Scientist: The target is UPF0225 protein AA310_02710, or possibly one domain of it: MEITADSPCPCRALDADQASYAQCCQPFHEHRASGQVLPATAEQLMRSRYSAFVLGLADYLLQSWHETTRPAELLLDEDLHWEGLDIVKTRSGGAQASRGVVEFTAHYSQDGQRGSQHEVSTFVRENGAWFYLDALY

The starting design is a 70-residue minibinder: MLERLEEFVRRHVRRYMSAFRRAKLILRKMRESGNVEKYLEEFKEFLRKLASVLKEPAKKIVEDFIESLN

The two are predicted to dock like this:
Amino acid sequence: MEITADSPCPCRALDADQASYAQCCQPFHEHRASGQVLPATAEQLMRSRYSAFVLGLADYLLQSWHETTRPAELLLDEDLHWEGLDIVKTRSGGAQASRGVVEFTAHYSQDGQRGSQHEVSTFVRENGAWFYLDALY
Amino acid sequence: MLERLEEFVRRHVRRYMSAFRRAKLILRKMRESGNVEKYLEEFKEFLRKLASVLKEPAKKIVEDFIESLN
Repeated sequence: MEITADSPCPCRALDADQASYAQCCQPFHEHRASGQVLPATAEQLMRSRYSAFVLGLADYLLQSWHETTRPAELLLDEDLHWEGLDIVKTRSGGAQASRGVVEFTAHYSQDGQRGSQHEVSTFVRENGAWFYLDALY
Repeated sequence: MLERLEEFVRRHVRRYMSAFRRAKLILRKMRESGNVEKYLEEFKEFLRKLASVLKEPAKKIVEDFIESLN
């Protein structure tokens, strides 16, 4: 992964507004552990987790995963190229909410074949921080 | 048999995004070939690897399912 601060953020690859990594997910990746910069919404968390998968940031993924569903370690996926993210819709999960649902499609290629992964993911906010909780379908 | 594997993946693996993708690839091979037995050991090895990174009680759930396939 060769993403720099000035590169387009991975979670915005399919968006009309191609904000840089520094303007989008990098502050979350660098400052979640200290609590200084946290996603304000479930969608922001989900986007930051997508970018973390692209960049292989296992610590961020585990830190932002609710402890009740978190694995002991993150399994790695080789030869996968993430190609974009579409947010299909959200339910709740706004700046004033403590629970949220985000439906999305993540696009990829592997071994020259394109595919996509459709997810409906649930999120909870505890002590000011959003966490990934579980996937519904 | 394939429906049973698919249901387990839907209920217990979906929350682990990378693992879920890997499981779907194996299940697709089973469906497209019409031959579950050809890919069953690959699927069991995948589940053993998943169980190795899980905490209880999820670990036991996966391990018990593997045993049920023997």

Where does it sit?

Colleague: It lies across target strands bearing W82, Y108, Q117 and D134, the helical F53, and a loop that includes P71 to L75. All structures and binding effects here are computed and would take experiments to confirm.

Scientist: Take S to W at position 18 with V to W at position 53. The binder's S18 grazes target F53, L75 and D77, while its V53 packs on E73 and L75 and makes backbone hydrogen bonds with A72 and E73.

Colleague: The calculation strongly disfavors this design and finds no reliable pose. Either tryptophan may be too bulky.

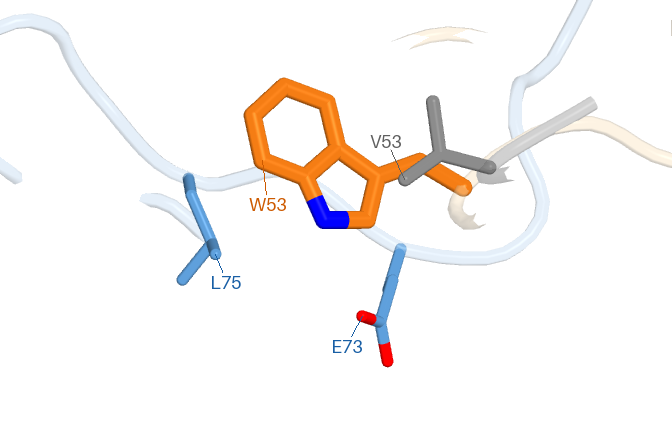
V to W at position 53 near target E73 and L75, with the old side chain gray, the new one orange and target residues blue. Here and below, any dashes link polar atoms that lie close in one sampled model; the text goes by what most predictions agree on, which may be fewer bonds.

Scientist: What about K to R at position 24? That helix 2 lysine only brushes target Q117.

Colleague: The predicted effect is positive, so this becomes the parent, the design that further substitutions build on. R24 has no steady contact itself. Binder M17 gains target F104 and hydrogen bonds shift nearby, so the benefit may be indirect.

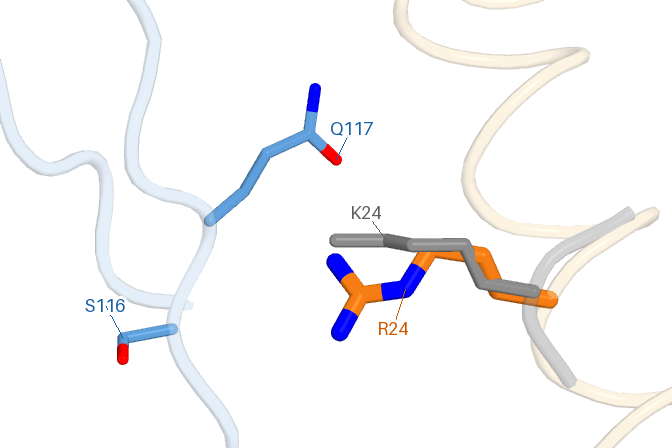
K to R at position 24, with target S116 and Q117.

Scientist: And Y to S at position 16, S to G at 18 and R to P at 24? Y16 packs on target W65 and P71, S18 touches lightly, and R24 makes no lasting contact.

Colleague: The modelled interaction gets much weaker. S16 hydrogen-bonds to target R49 and packs on W65 and Y132, but loses P71. Losing the ring could matter, and glycine and proline may unsettle helix 2.

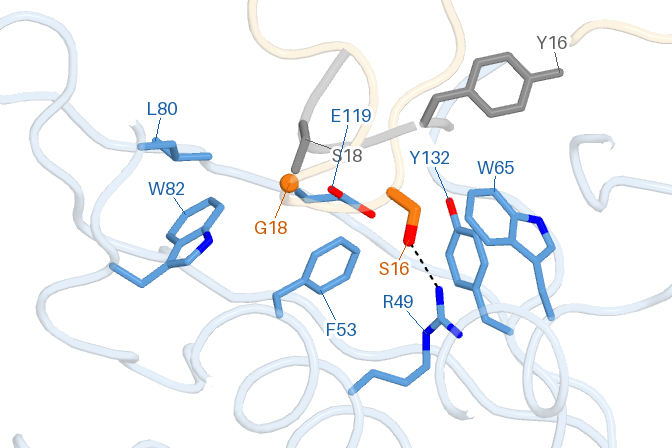
Y to S at position 16 and S to G at 18, with target R49, F53, W65 and Y132.

Scientist: Consider M to H at position 17, F to Y at 20 and V to Y at 53. M17 lies against target F53, W82 and F104, F20 against Q117, and V53 against E73.

Colleague: That is far less likely to bind, by the model, and has no dependable pose. Polar histidine may suit the aromatic pocket poorly, though the tyrosines could also be responsible.

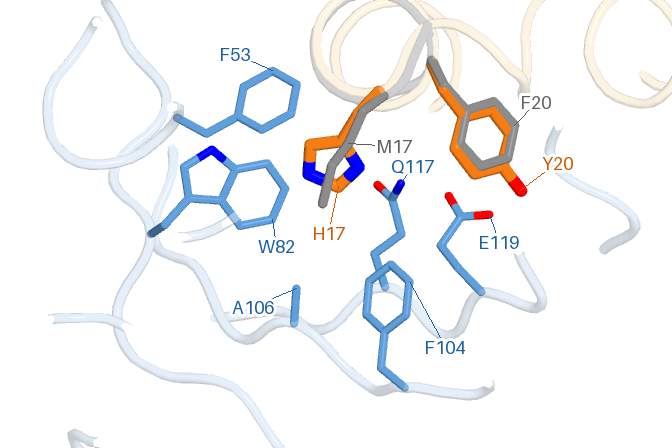
M to H at position 17 and F to Y at 20, laid onto the parent's pose, with target F53, W82, F104 and Q117.

Scientist: What of R to M at positions 14 and 21, plus K to I at 49? R14 touches target A135 and Y137, and K49 touches L75. R21 packs on L80 and W82 and hydrogen-bonds to Y108 and Q117.

Colleague: The predicted effect is strongly negative, with the placement uncertain. Three positive charges vanish beside a target surface with several acidic residues, which may contribute.

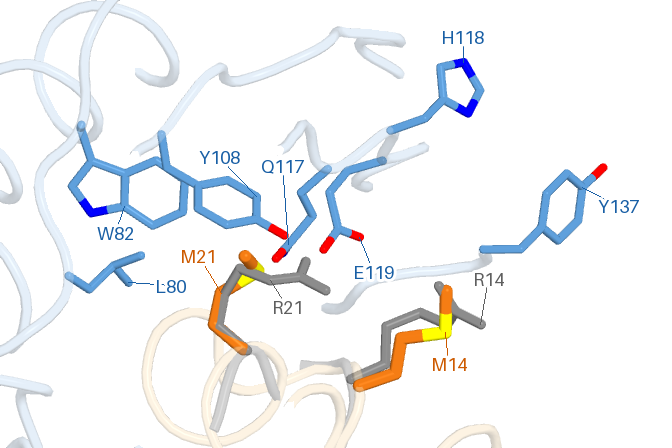
R to M at positions 21 and 14, laid onto the parent's pose, with target L80, W82, Y108 and Y137.

Scientist: How about M to F at position 17, F to H at 20 and N to Q at 70? M17 occupies the aromatic pocket, F20 rests on target Q117, and N70 has no stable contact.

Colleague: The calculation favors it, and all three carry forward. F17 keeps the pocket contacts and adds Q117 and E119, including a backbone hydrogen bond to Q117. H20 barely reaches the target and Q70 stays clear. A flat ring plausibly fits the aromatic walls well, but the credit cannot be separated.

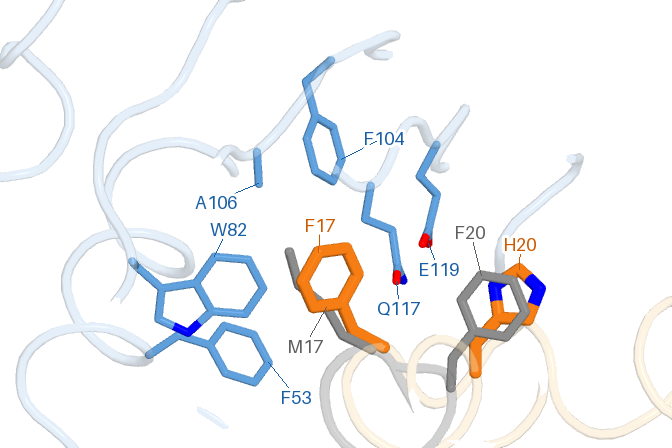
M to F at position 17 and F to H at 20, with target F53, W82, F104 and Q117.

Scientist: Then F to R at position 17 alone, replacing the ring among target F53, W82 and F104?

Colleague: It is predicted to be deleterious. R17 still touches all three and forms a salt bridge with E119. That probably fails to repay the cost of partly burying a charge.

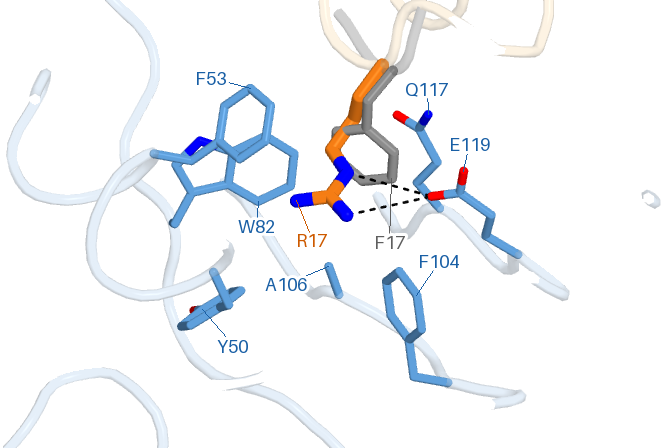
F to R at position 17, with target F53, W82, F104 and E119.

Scientist: And K to V at position 55? This loop lysine packs on target P71 and A72, near the like-charged R70.

Colleague: The modelled interaction gets weaker. Valine removes the charge and keeps A72 but loses P71, suggesting that reach matters more than the repulsion.

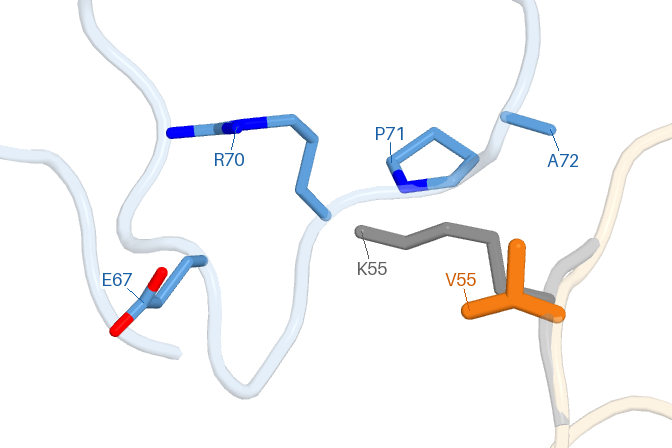
K to V at position 55, with target R70, P71 and A72.

Scientist: Take R to L at position 14, Y to K at 16 and F to Y at 17. R14 hydrogen-bonds to the backbone of target A135 and L136, Y16 covers W65 and P71, and F17 fills the pocket.

Colleague: The calculation heavily disfavors this, with no trustworthy pose. Three neighboring contact residues change together, so the cause is unresolved.

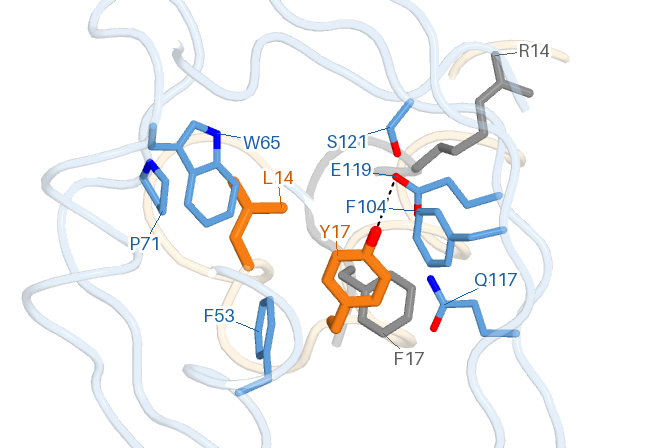
F to Y at position 17 and R to L at 14, with target F53, W65, F104 and E119.

Scientist: What about Y to V at position 16, F to I at 17 and L to Q at 54? Besides the two rings, that replaces a leucine resting on target P71.

Colleague: It is much less likely to bind, by the model, and cannot be placed with confidence. Smaller branched side chains may leave gaps where the rings sit.

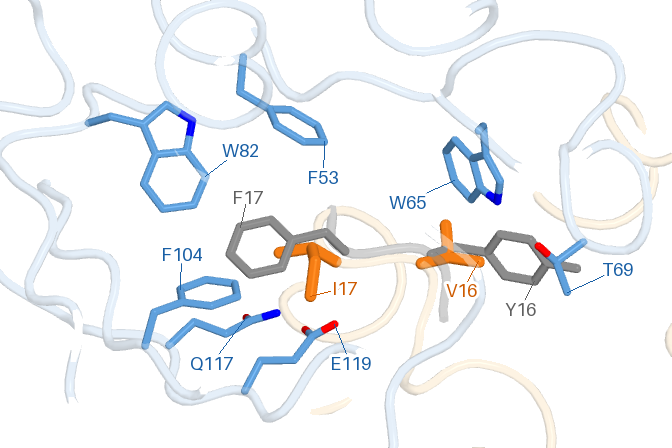
F to I at position 17 and Y to V at 16, laid onto the parent's pose, with target F53, W65, W82 and F104.

Scientist: And R to V at position 14 with V to H at 53? R14 holds target A135 to Y137, and V53 lies along A72, E73 and L75.

Colleague: The predicted effect is sharply negative, and no clear pose emerges. Valine's side chain cannot make hydrogen bonds, and histidine may crowd the target loop. Either could contribute.

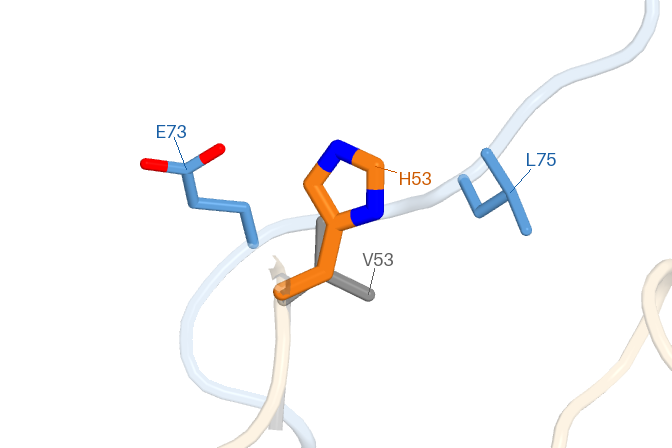
V to H at position 53, laid onto the parent's pose, with target E73 and L75.

Scientist: How does L to F at position 54 fare, where the leucine touches target P71?

Colleague: The calculation disfavors it. F54 packs on the same proline and gains no partner. The contacts do not explain the drop.

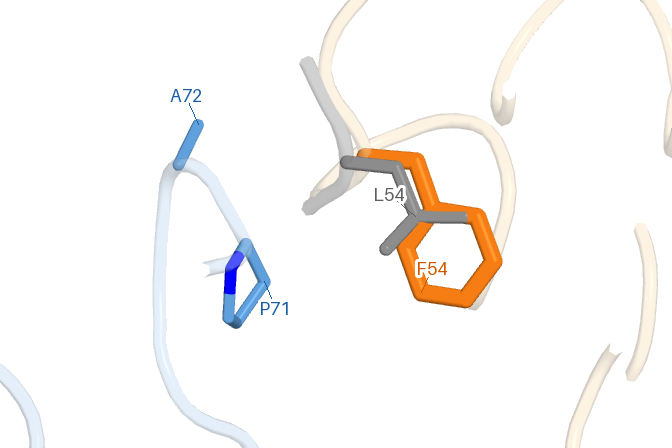
L to F at position 54, with target P71 and A72.

Scientist: Consider F to L at position 17, V to I at 53 and L to M at 54. These residues meet the target's pocket, E73 and L75, and P71, respectively.

Colleague: The design is predicted to be highly deleterious and lacks a credible pose. All three stay hydrophobic, so shape probably matters too.

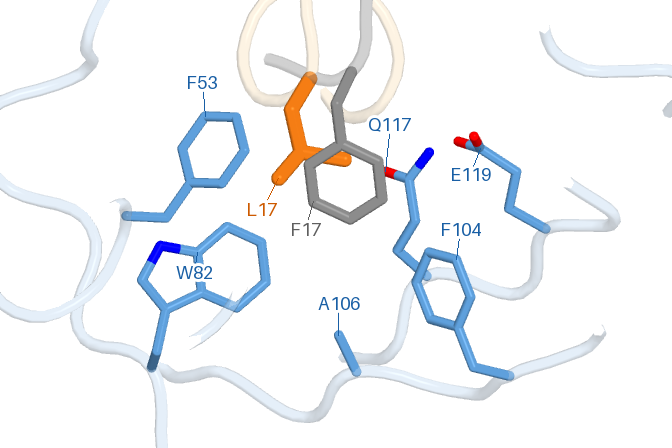
F to L at position 17, with target F53, W82 and F104.

Scientist: What of R to Q at position 15, F to Y at 17 and V to Y at 53? Along with the pocket and loop contacts, that alters R15, which forms a salt bridge with target D134 and a backbone hydrogen bond to Y132.

Colleague: The modelled interaction gets far weaker, with no settled pose. Glutamine cannot form that salt bridge, but both tyrosines also appear in other disfavored designs.

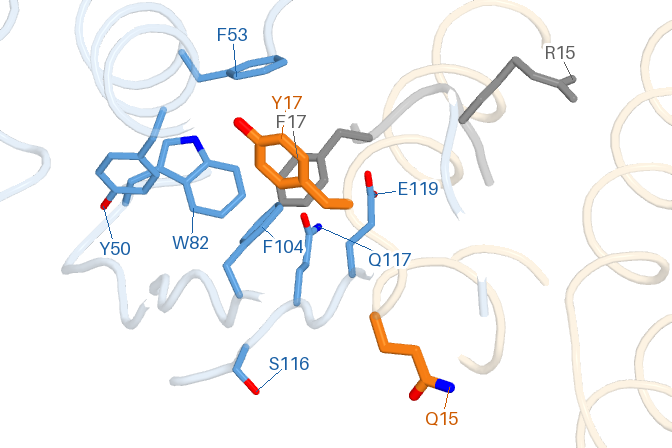
F to Y at position 17 and R to Q at 15, with target F53, W82, F104 and Q117.

Scientist: And R to Q at position 24? In this parent, the arginine hydrogen-bonds to target Q117.

Colleague: It is predicted to be beneficial and becomes the parent. Q24 has no steady contact, but binder R21 now hydrogen-bonds to Q117, R22 pairs with D111, and F17 trades Q117 for A106. The gain may come from these neighbors resettling.

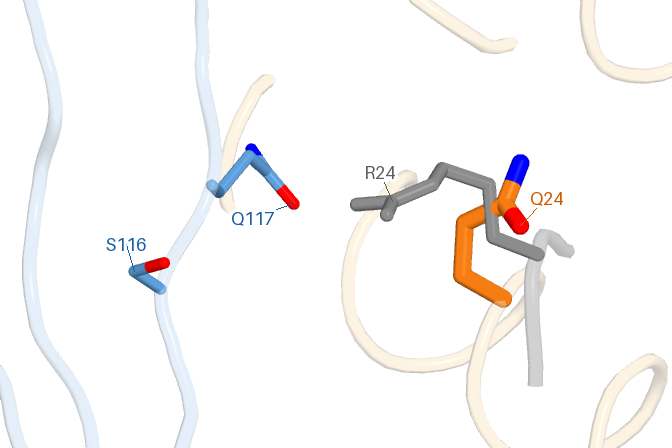
R to Q at position 24, with target S116 and Q117.

Scientist: Take R to P at position 21 with Q to R at 24. R21 packs on target L80, W82 and Y108 and bonds to Q117, while Q24 is free.

Colleague: This is more likely to bind, by the model, and both carry forward. P21 keeps that packing, and R24 hydrogen-bonds to Y108 and the backbone of S116. Proline often strains a helix, but here its compact ring may cover the hydrophobic patch and leave room for R24. Neither substitution is isolated.

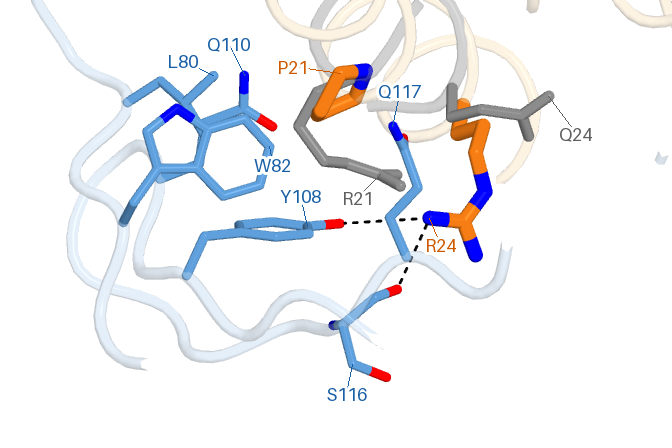
R to P at position 21 and Q to R at 24, with target L80, W82, Y108 and S116.

Scientist: What about R to Q at position 14? It packs on target A135 and Y137 and hydrogen-bonds to the L136 backbone.

Colleague: The predicted effect is about neutral, so the parent stays. Q14 keeps only A135, suggesting the other contacts add little here.

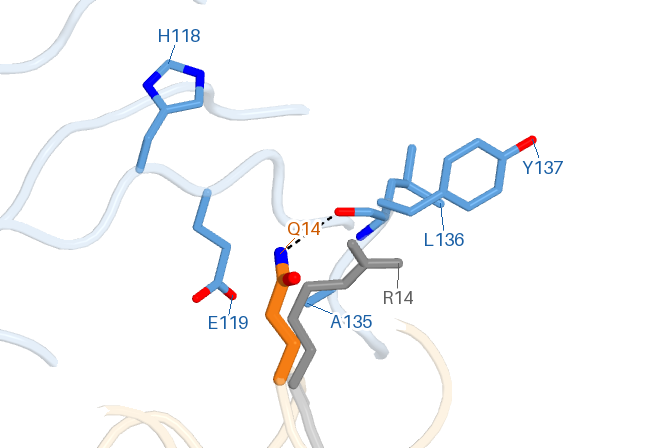
R to Q at position 14, with target A135, L136 and Y137.

Scientist: Which design is best overall?

Colleague: The one carrying F17, H20, P21, R24 and Q70: MLERLEEFVRRHVRRYFSAHPRARLILRKMRESGNVEKYLEEFKEFLRKLASVLKEPAKKIVEDFIESLQ

The calculation favors it far above the start, with a confidently modelled interface.

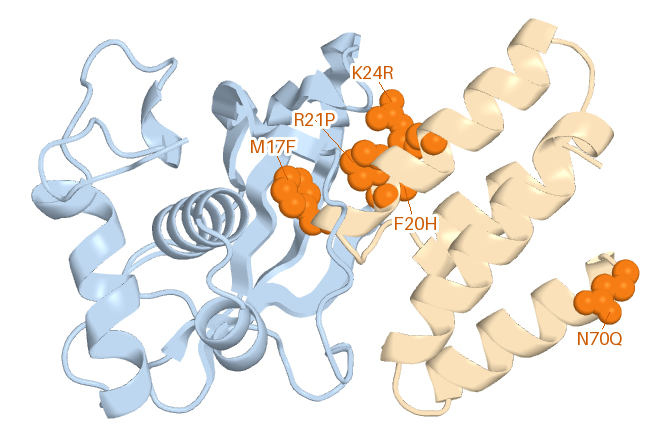
The final complex, with the target pale blue, the binder pale orange and side chains that differ from the start as orange spheres.

Scientist: So what does this target want?

Colleague: The predictions favor a nonpolar ring at binder position 17, among target F53, W82 and F104, and P21 paired with R24 near Y108. Around that core, the best design keeps Y16 on W65 and P71, R15 against D134, and R22 against D77, D79 and D111. Along the target's loop, it keeps a compact V53 with its backbone hydrogen bonds, L54, and the long K55. Position 14 tolerates glutamine.

The predictions argue against arginine at 17, phenylalanine at 54 and valine at 55. Designs that enlarge 53 or remove the ring at 16 also fare poorly, though always alongside other substitutions.